The target is subunit IIB of a PTS sugar transporter from Vagococcus: MYRIMLACAGGMSTSLLATSMRKAGDEMGIEMTVAAMPVGNVAAVREDIDILLIGPQVRYQIEQVKKIYQELPVTVQVIDSLDYGRMLGEKVLKQALETYKLERGRD

The starting binder is a nanobody of 117 residues: QVQLQESGGGLVEAGGSLRLSCLGSGLISSILRVGWFRQAPGKEREFVASIDWDTGFANYADSVKGRFTISRDNAKNTVYLQMSSLKPEDTAVYYCAGLDKDAEKVWGQGTQVTVSS

A model of the two together, with the target as the first chain:
């Protein structure tokens, strides 16, 4: 079970990417959830997620995110801007899951 | 075609320090994250630390928090693991691994760290 949060500026692109990721996860047989929120709200969910994906448009806030998440068992990653703009949900999902596995003792 | 090469291992007394290096070559621009792992004889390989190549966001295993620091130098294509307050249970072969943009892993050859009591 993977609990994934997208932290973005908001809007249709975020919703479409989340939908694309859910579709890819279903097709791959992966038990997961994908939700989205404005980056300003990330402190509220810090212990309820496994993976935090930062939208490229709010990348400049990564230092604030580090202050909140540095000591938490959460994989934090910035989404590549082309992958975000192209709604490449499968690619974004695979990168996120493999990073999480790398950090949580699966090689 | 990314290649990783570890260096800096050796024999050190308990309480001592070592700095490991992981030098990347080839298509290094494709690497998203670099991690350090270790494997003691008869045990499974375990995660030690990782760093996001782009942002510098770091993660640590609980067993090494406060003692080990991971860092990177993008200009030198190198990731470092500064190990301090070393204990005999830190004895292992240390490997660096990279995760690329296609979610594929690449592993270095390993470097031995031995901590004597």
């Amino acid at each position: 079970m993977y609990r994934i949060m997208l932290a973005c500026a908001g809007g249709m692109s975020t919703s479409l990417l989340a939908t694309s990721m859910r579709k890819a996860g279903d097709e791959m047989g992966i038990e997961m959830t994908v939700a989205a929120m404005p980056v300003g709200n990330v402190a509220a969910v810090r212990e309820d997620i496994d993976i935090l994906l930062i939208g490229p448009q709010v990348r400049y806030q990564i230092e604030q995110v580090k202050k909140i998440y540095q000591e938490l068992p959460v994989t934090v990653q910035v989404i590549d801007s082309l992958d975000y703009g192209r709604m490449l949900g499968e690619k974004v999902l695979k990168q996120a899951l493999e990073t999480y596995k790398l950090e949580r003792g699966r090689d | 075609q990314v290649q990783l090469q570890e260096s800096g291992g050796g024999l050190v007394e308990a309480g001592g320090s070592l700095r490991l290096s992981c030098l990347g070559s080839g298509l290094i621009s494709s690497i998203l994250r670099v991690g350090w792992f270790r494997q003691a004889p008869g045990k499974e390989r375990e995660f030690v630390a990782s760093i996001d190549w782009d942002t510098g966001f770091a993660n640590y295993a609980d067993s090494v928090k406060g003692r080990f620091t991971i860092s990177r130098d993008n200009a030198k294509n190198t990731v470092y693991l500064q190990m301090s307050s070393l204990k005999p249970e830190d004895t292992a072969v240390y490997y660096c691994a990279g995760l690329d943009k296609d979610a594929e892993k690449v592993w270095g050859q390993g470097t031995q760290v031995t901590v004597s009591s």

Numbering runs sequentially along each chain, without an antibody numbering scheme, and every mutation is in the binder. All structures and binding outcomes here are computed estimates, and none has been measured.

The site on the target combines a strand around V76, a helix and adjoining loops from R59 to Q70, and a second helix from K94 to E103. The binder's CDR2 lies against the first helix, while CDR3 and the framework residues F37 and F47 meet the second. Binder R33, S50 and N59 converge on target E103. Each round modifies the template, meaning the best design so far.

Round 1. Introducing L32F/D52V/L99P greatly decreases predicted affinity. In the template, binder L32 rests on target Q95, binder D52 grazes target V76, and binder L99 lies against target E98 and T99. The variant has no reliable placement, so its contacts are unknown. Proline may distort CDR3, or phenylalanine may crowd the helix.

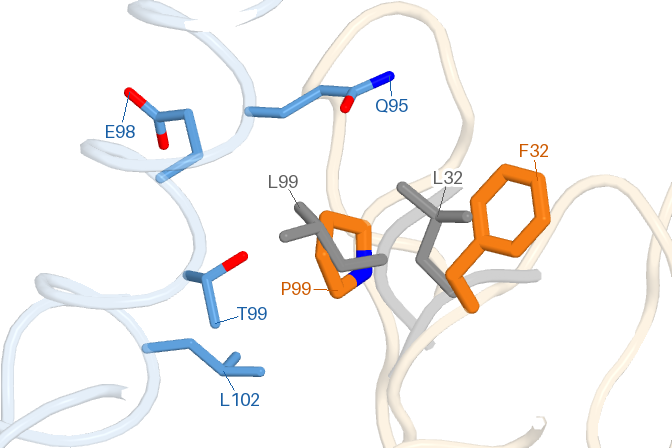
L99P and L32F on the template's pose near target Q95, E98 and T99, with old side chains gray, new ones orange and target residues blue. Each close-up shows one of several predicted models, with close polar atoms joined by dashes; the discussion ignores those that don't recur across predictions.

Round 2. For R33S/S50E/D54N, the computed verdict is strongly destabilizing for binding. Binder R33 and D54 form salt bridges with target E103 and R59, and binder S50 hydrogen-bonds to that same glutamate. No dependable pose emerges for the variant. A likely problem is charge, since both salt bridges are removed and a new carboxylate would face target E103.

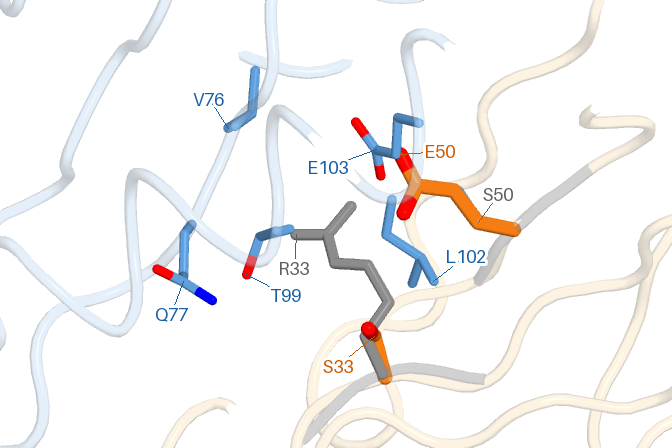
R33S and S50E on the template's pose, near target V76, T99 and E103.

Round 3. Once L32F/R33N/L99N is in the sequence, predicted affinity is much lower. The template's side chains at these positions cover target Q95, E98, T99 and E103. Two polar asparagines may cover this helix poorly, although the variant docks too uncertainly to show it.

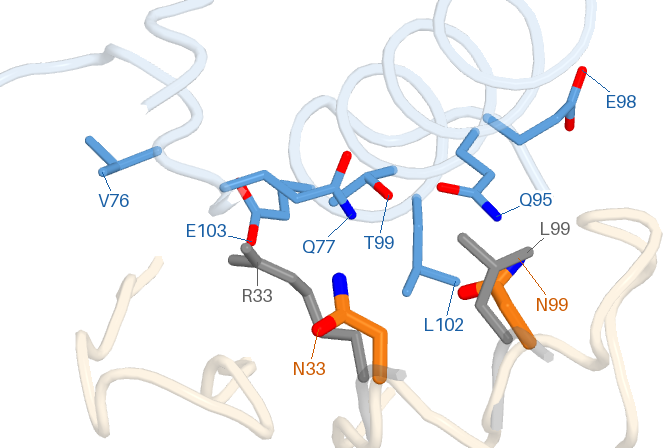
R33N and L99N on the template's pose, near target E98, T99 and E103.

Round 4. F57I/K101N/A103Y sharply weakens modelled binding. Binder F57 spreads across target K66, Y69, Q70 and V76, binder K101 hydrogen-bonds through its backbone to target Q95, and binder A103 sits against target K94 and E98. The variant's position is unresolved. Isoleucine lacks the ring's broad face, and tyrosine may be too bulky for the alanine's place.

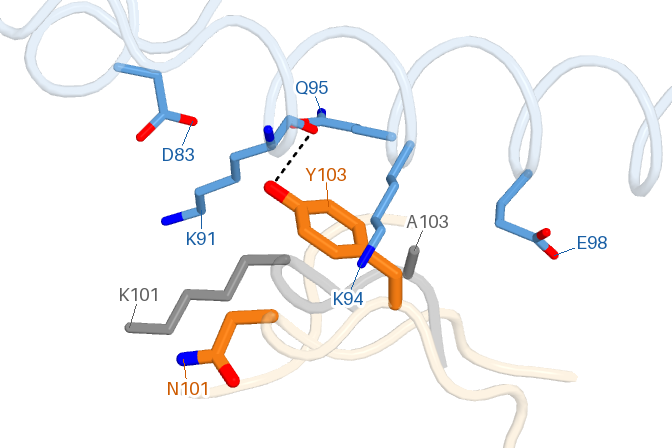
A103Y and K101N beside target K94, Q95 and E98.

Round 5. Introducing R33V/D52M/T55I increases predicted affinity. Binder V33 gives up the arginine's bonds to target E103 and the V76 backbone, and packs against target T99 and L102. Binder M52 reaches target Q77, where the aspartate hardly met the target. Binder I55 keeps the threonine's contact with target I62 and its backbone bond to target K66, and adds target V78.

Binder A58 loses a backbone bond to target Q70. Added nonpolar packing plausibly outweighs the lost polar bonds, which have to compete with water, but the credit belongs to the three mutations together. This variant becomes the template.

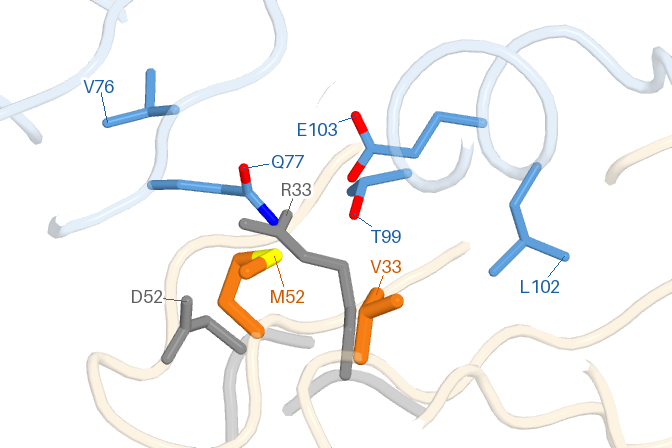
R33V and D52M beside target V76, Q77, T99, L102 and E103.

Round 6. For D54S, the predicted effect on binding is destabilizing. The aspartate pairs with target R59, whereas the short, neutral serine makes no lasting contact. Binder N59 also loses a hydrogen bond that the template makes to the backbone of target V74. As a lone mutation, this suggests that the salt bridge helps seat CDR2.

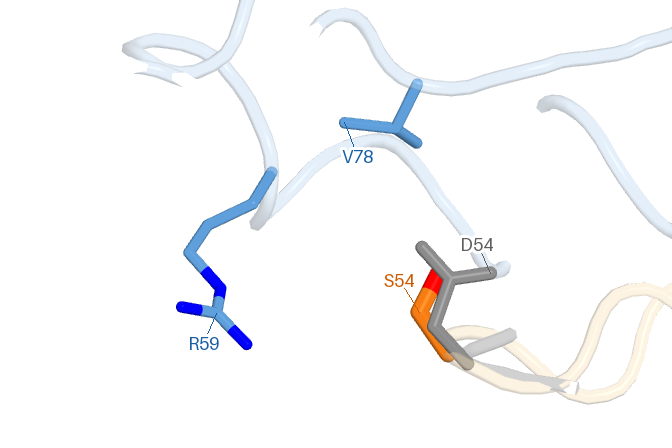
D54S beside target R59 and V78.

Round 7. With V33T/S50R/L99R in the sequence, expected affinity is far lower. Binder V33 and L99 give nonpolar cover to the helix around target T99, and binder S50 bonds to target E103. Arginine looks attractive near glutamates, yet no credible complex results. Two long, charged side chains may simply not fit.

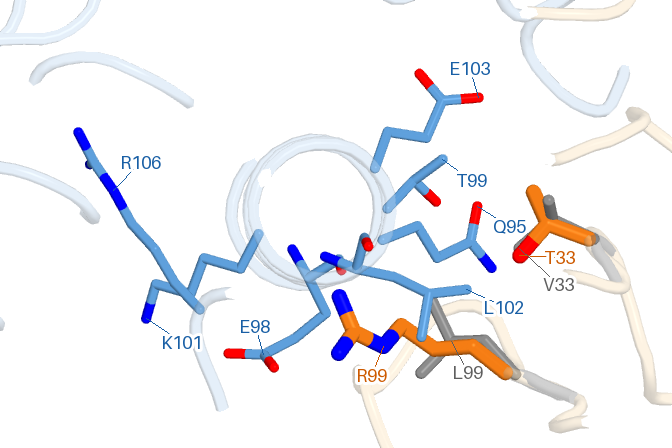
L99R and V33T on the template's pose, near target E98, T99 and L102.

Round 8. S50P/D54T/K101Q greatly weakens predicted binding, and the variant finds no settled orientation. Proline has no hydroxyl for target E103, and threonine has no charge for target R59, so two polar anchors probably go together. The backbone bond from binder position 101 to target Q95 need not depend on lysine.

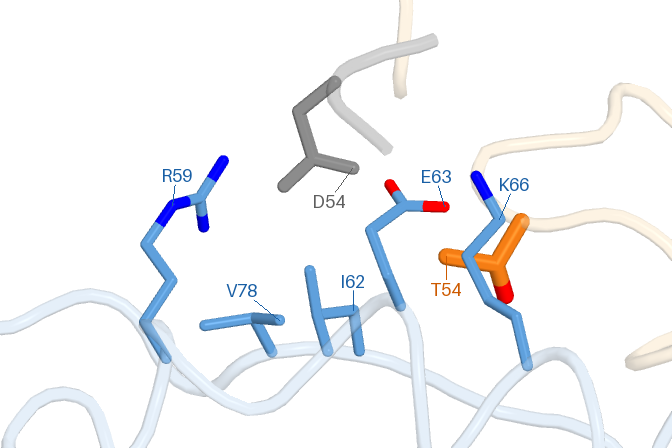
D54T on the template's pose, near target R59, I62 and V78.

Round 9. Introducing V33R/I55D/F57K decreases computed affinity by a wide margin. Binder V33, I55 and F57 are all nonpolar packing residues, and all become charged. The resulting pose is unreliable. The starting design accommodates arginine at 33, so suspicion falls more on the two charges brought to the patch around target I62, V76 and V78.

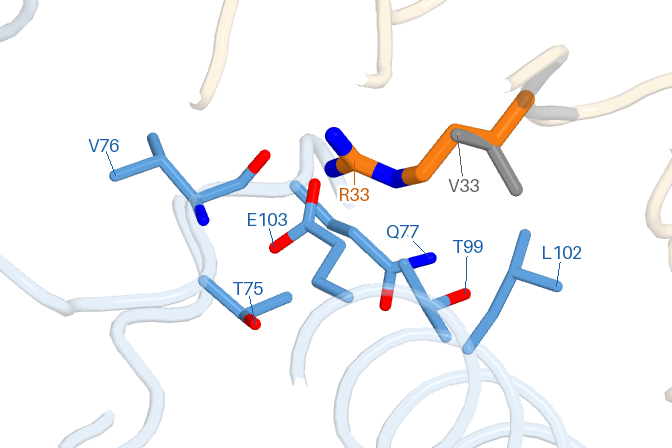
V33R on the template's pose, near target V76, T99 and E103.

Round 10. The computed verdict on S50N is strongly destabilizing for binding. The serine both touches and hydrogen-bonds to target E103. Asparagine can donate hydrogen bonds too, yet this change alone leaves the binder without a well-defined pose. The inference is that the position demands serine's small size and short reach as well as a donor.

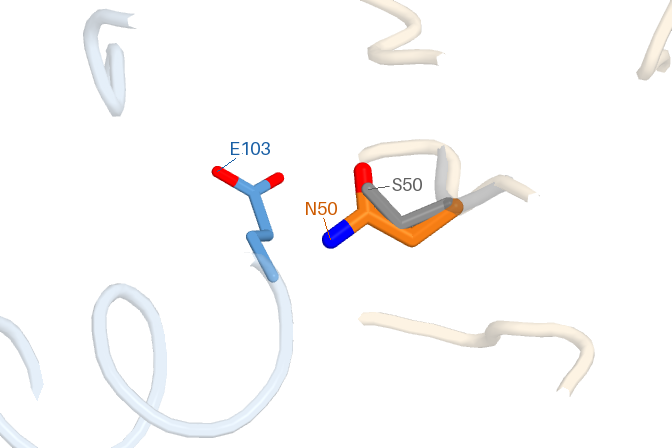
S50N on the template's pose, near target E103.

Round 11. Once I55D/K101S/K105W is present, predicted affinity is much lower, with no trustworthy placement. Aspartate would put a charge where binder I55 meets the hydrophobic target I62 and V78. Binder K105 lies against target L102 and, in this template, pairs with target D107, which tryptophan cannot do. Either change could be responsible, and the serine's role is unknown.

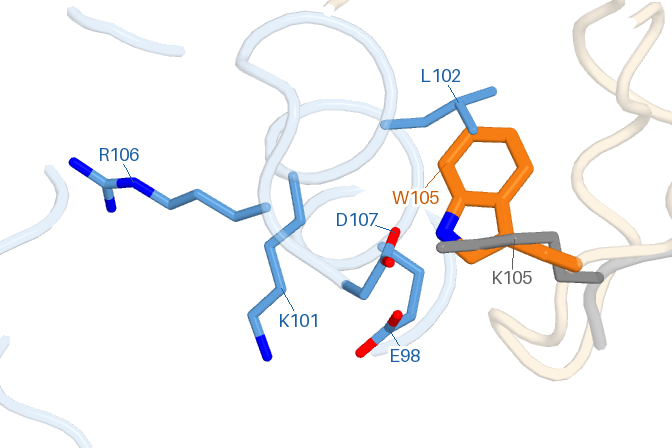
K105W on the template's pose, near target L102, R106 and D107.

Round 12. L32V/F57M/A58S weakens modelled binding. Binder V32 still touches target Q95, binder M57 meets the same residues as the phenylalanine, and binder S58 loses the alanine's faint contact with target Q70. Elsewhere, binder S50 and N59 stop packing on target E103, and binder N59 loses its bond to target V74. New contacts with target V76, Q95 and T99 apparently do not compensate. Smaller or more flexible side chains may let the interface shift.

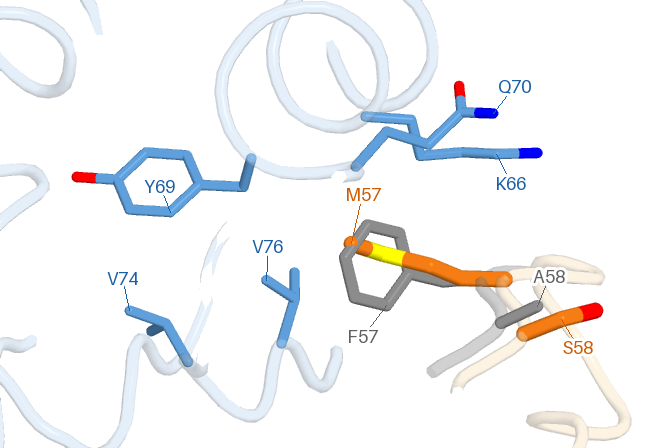
F57M and A58S beside target K66, Y69, Q70 and V76.

Round 13. Introducing N59S/L99N/K101G greatly decreases expected affinity, and the complex cannot be modelled with confidence. Binder N59 bridges target E103 and the V74 backbone, a span serine may be too short for. Asparagine also makes the leucine's contact with target E98 and T99 more polar, while glycine may loosen CDR3.

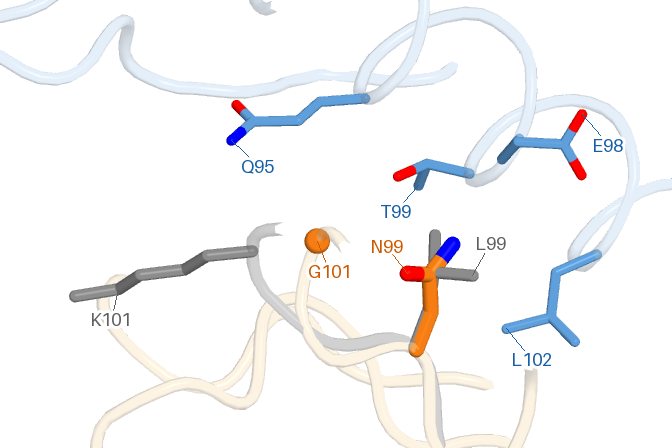
L99N and K101G on the template's pose, near target Q95, E98 and T99.

Round 14. For A103V, the computed verdict is stabilizing for binding. The alanine touches target K94 and E98, and the valine packs against target Q95 and E98. Even polar helix residues have carbon stems, and a modestly larger nonpolar side chain probably covers them better. This single mutation is carried into the template.

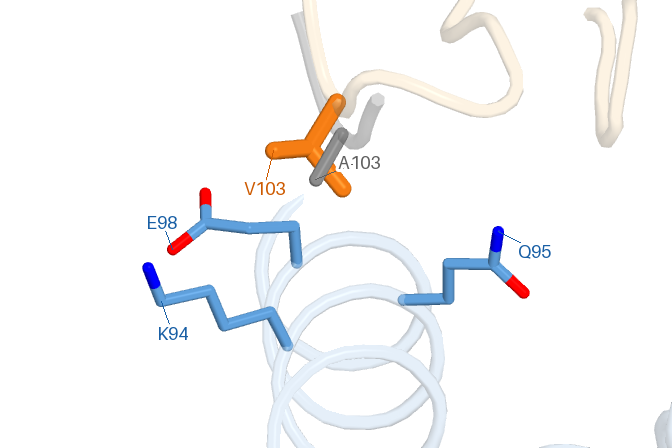
A103V beside target K94, Q95 and E98.

Round 15. With L32S/S50G/K105R in place, predicted affinity is far lower, and the pose is uncertain. Serine shortens the side chain that reaches target Q95, and glycine removes the hydroxyl that bonds to target E103. These seem likelier causes than the arginine, which keeps the charge and long stem of the lysine lying on target L102.

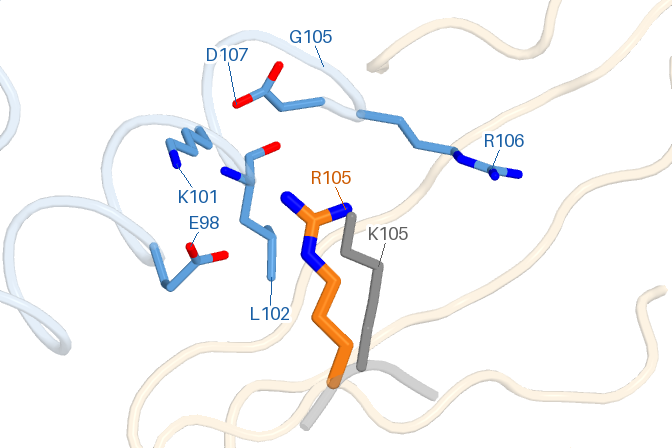
K105R beside target L102, R106 and D107.

Round 16. L32Y/D54G/N59M severely weakens computed binding. Glycine cannot pair with target R59, methionine cannot replace the asparagine's hydrogen bonds to target V74 and E103, and tyrosine adds bulk beside target Q95. With no convincing pose for the variant, these remain possibilities that cannot be separated.

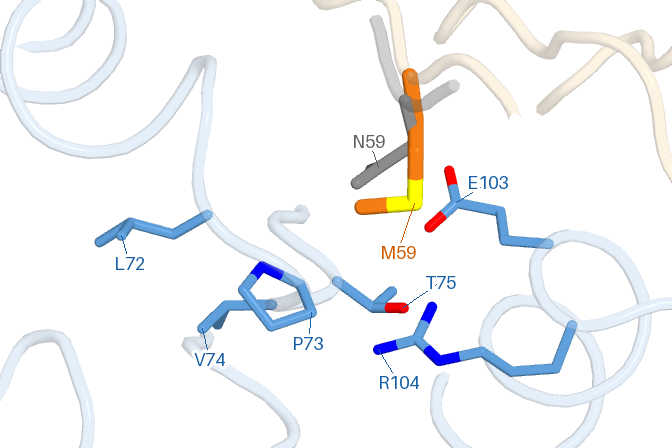
N59M beside target V74, T75 and E103.

Round 17. Introducing A58S/D100T/K105R increases predicted affinity. Binder R105 keeps the lysine's packing on target L102, hydrogen-bonds to the backbone of target R106, and forms a salt bridge with target D107. Arginine's broad guanidinium group suits such multiple partners. Neither binder S58 nor T100 has a persistent target contact, so the arginine is the most visible explanation, though indirect effects of the other two are possible. All three enter the template.

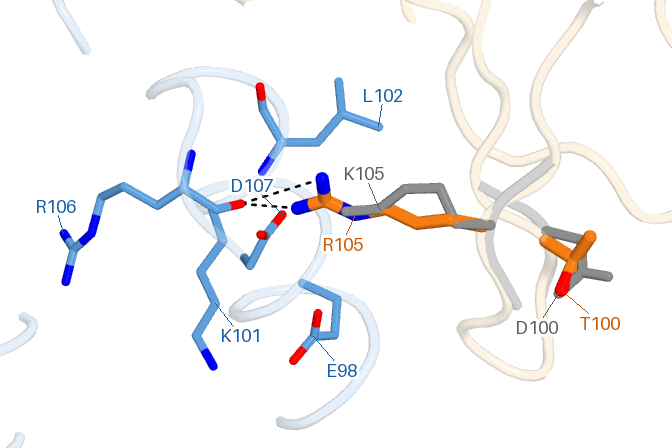
K105R and D100T beside target L102, R106 and D107.

Round 18. For I55V/F57I/V103I, the predicted effect on binding is strongly destabilizing. Binder I55 packs on target I62, V76 and V78, whereas the shorter valine only brushes the surface and loses the backbone bond to target K66. Binder I57 gains target I62 but lets go of target Y69 and Q70. Binder I103 keeps the valine's partners, here target K94, Q95 and E98. Thinner CDR2 packing is the likely cause, despite a new salt bridge between binder K65 and target E71.

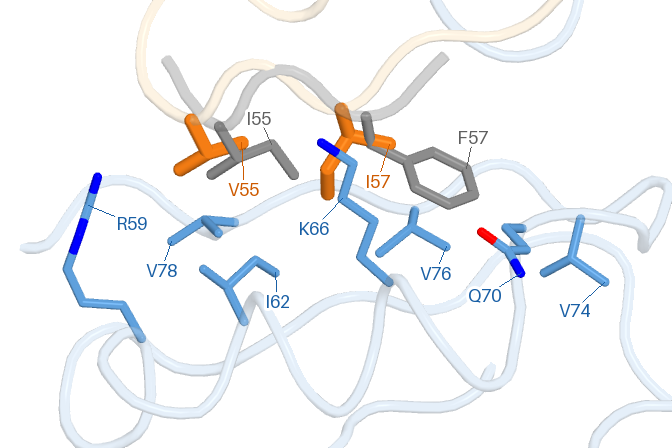
F57I and I55V beside target I62, K66, Q70, V76 and V78.

Round 19. Once D54T is in the sequence, expected affinity is lower. In the template, binder D54 holds target R59 through both a salt bridge and a backbone hydrogen bond, while threonine makes only glancing contact. Together with D54S, this suggests that a hydroxyl cannot stand in for the negative charge.

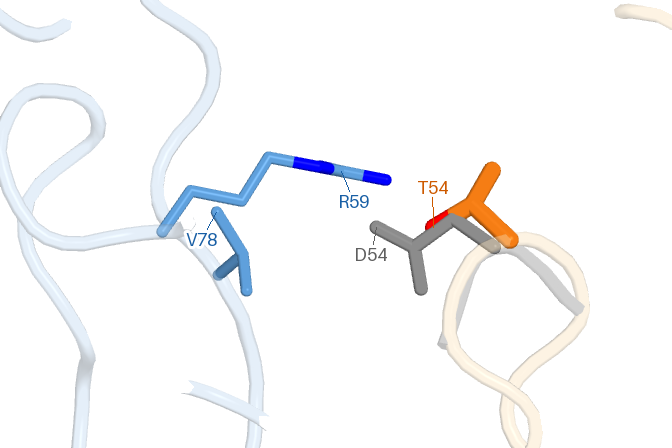
D54T beside target R59 and V78.

The best design overall is that of round 17, carrying R33V/D52M/T55I/A58S/D100T/A103V/K105R. Its interface is modelled with confidence, and it is predicted to bind far better than the starting nanobody: QVQLQESGGGLVEAGGSLRLSCLGSGLISSILVVGWFRQAPGKEREFVASIMWDIGFSNYADSVKGRFTISRDNAKNTVYLQMSSLKPEDTAVYYCAGLTKDVERVWGQGTQVTVSS

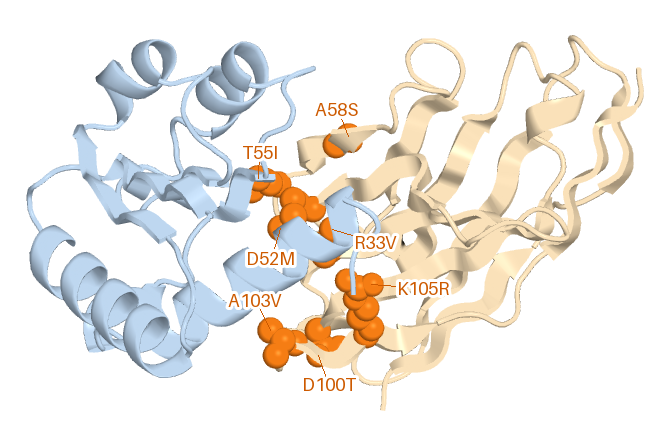
The whole final complex, with the target pale blue, the binder pale orange and side chains that differ from the start as orange spheres.

Against this target, the predictions favor broad nonpolar packing held in place by a few precise polar contacts. In CDR2, they favor binder M52 against target Q77 and T99, I55 against target I62, V76 and V78, and an aromatic F57 across target K66, Y69, Q70 and V76. Along the target's K94 to E103 helix, they favor aliphatic side chains at binder L32, V33, L99 and V103, with framework F37 and F47 alongside. Among these, only the valine at 103 is tested alone.

The favored polar anchors are binder D54 for target R59, and a small S50, joined by N59, for target E103. Single mutations support the aspartate and the serine. Binder R105 suits target L102, R106 and D107, although it enters with two other changes.

The predictions argue most directly against enlarging binder position 50 or neutralizing 54. More tentatively, since the evidence comes from combined mutations, they disfavor shrinking or charging 55 and 57, placing polar residues or proline at 99, and putting aromatic rings at 32 or 103.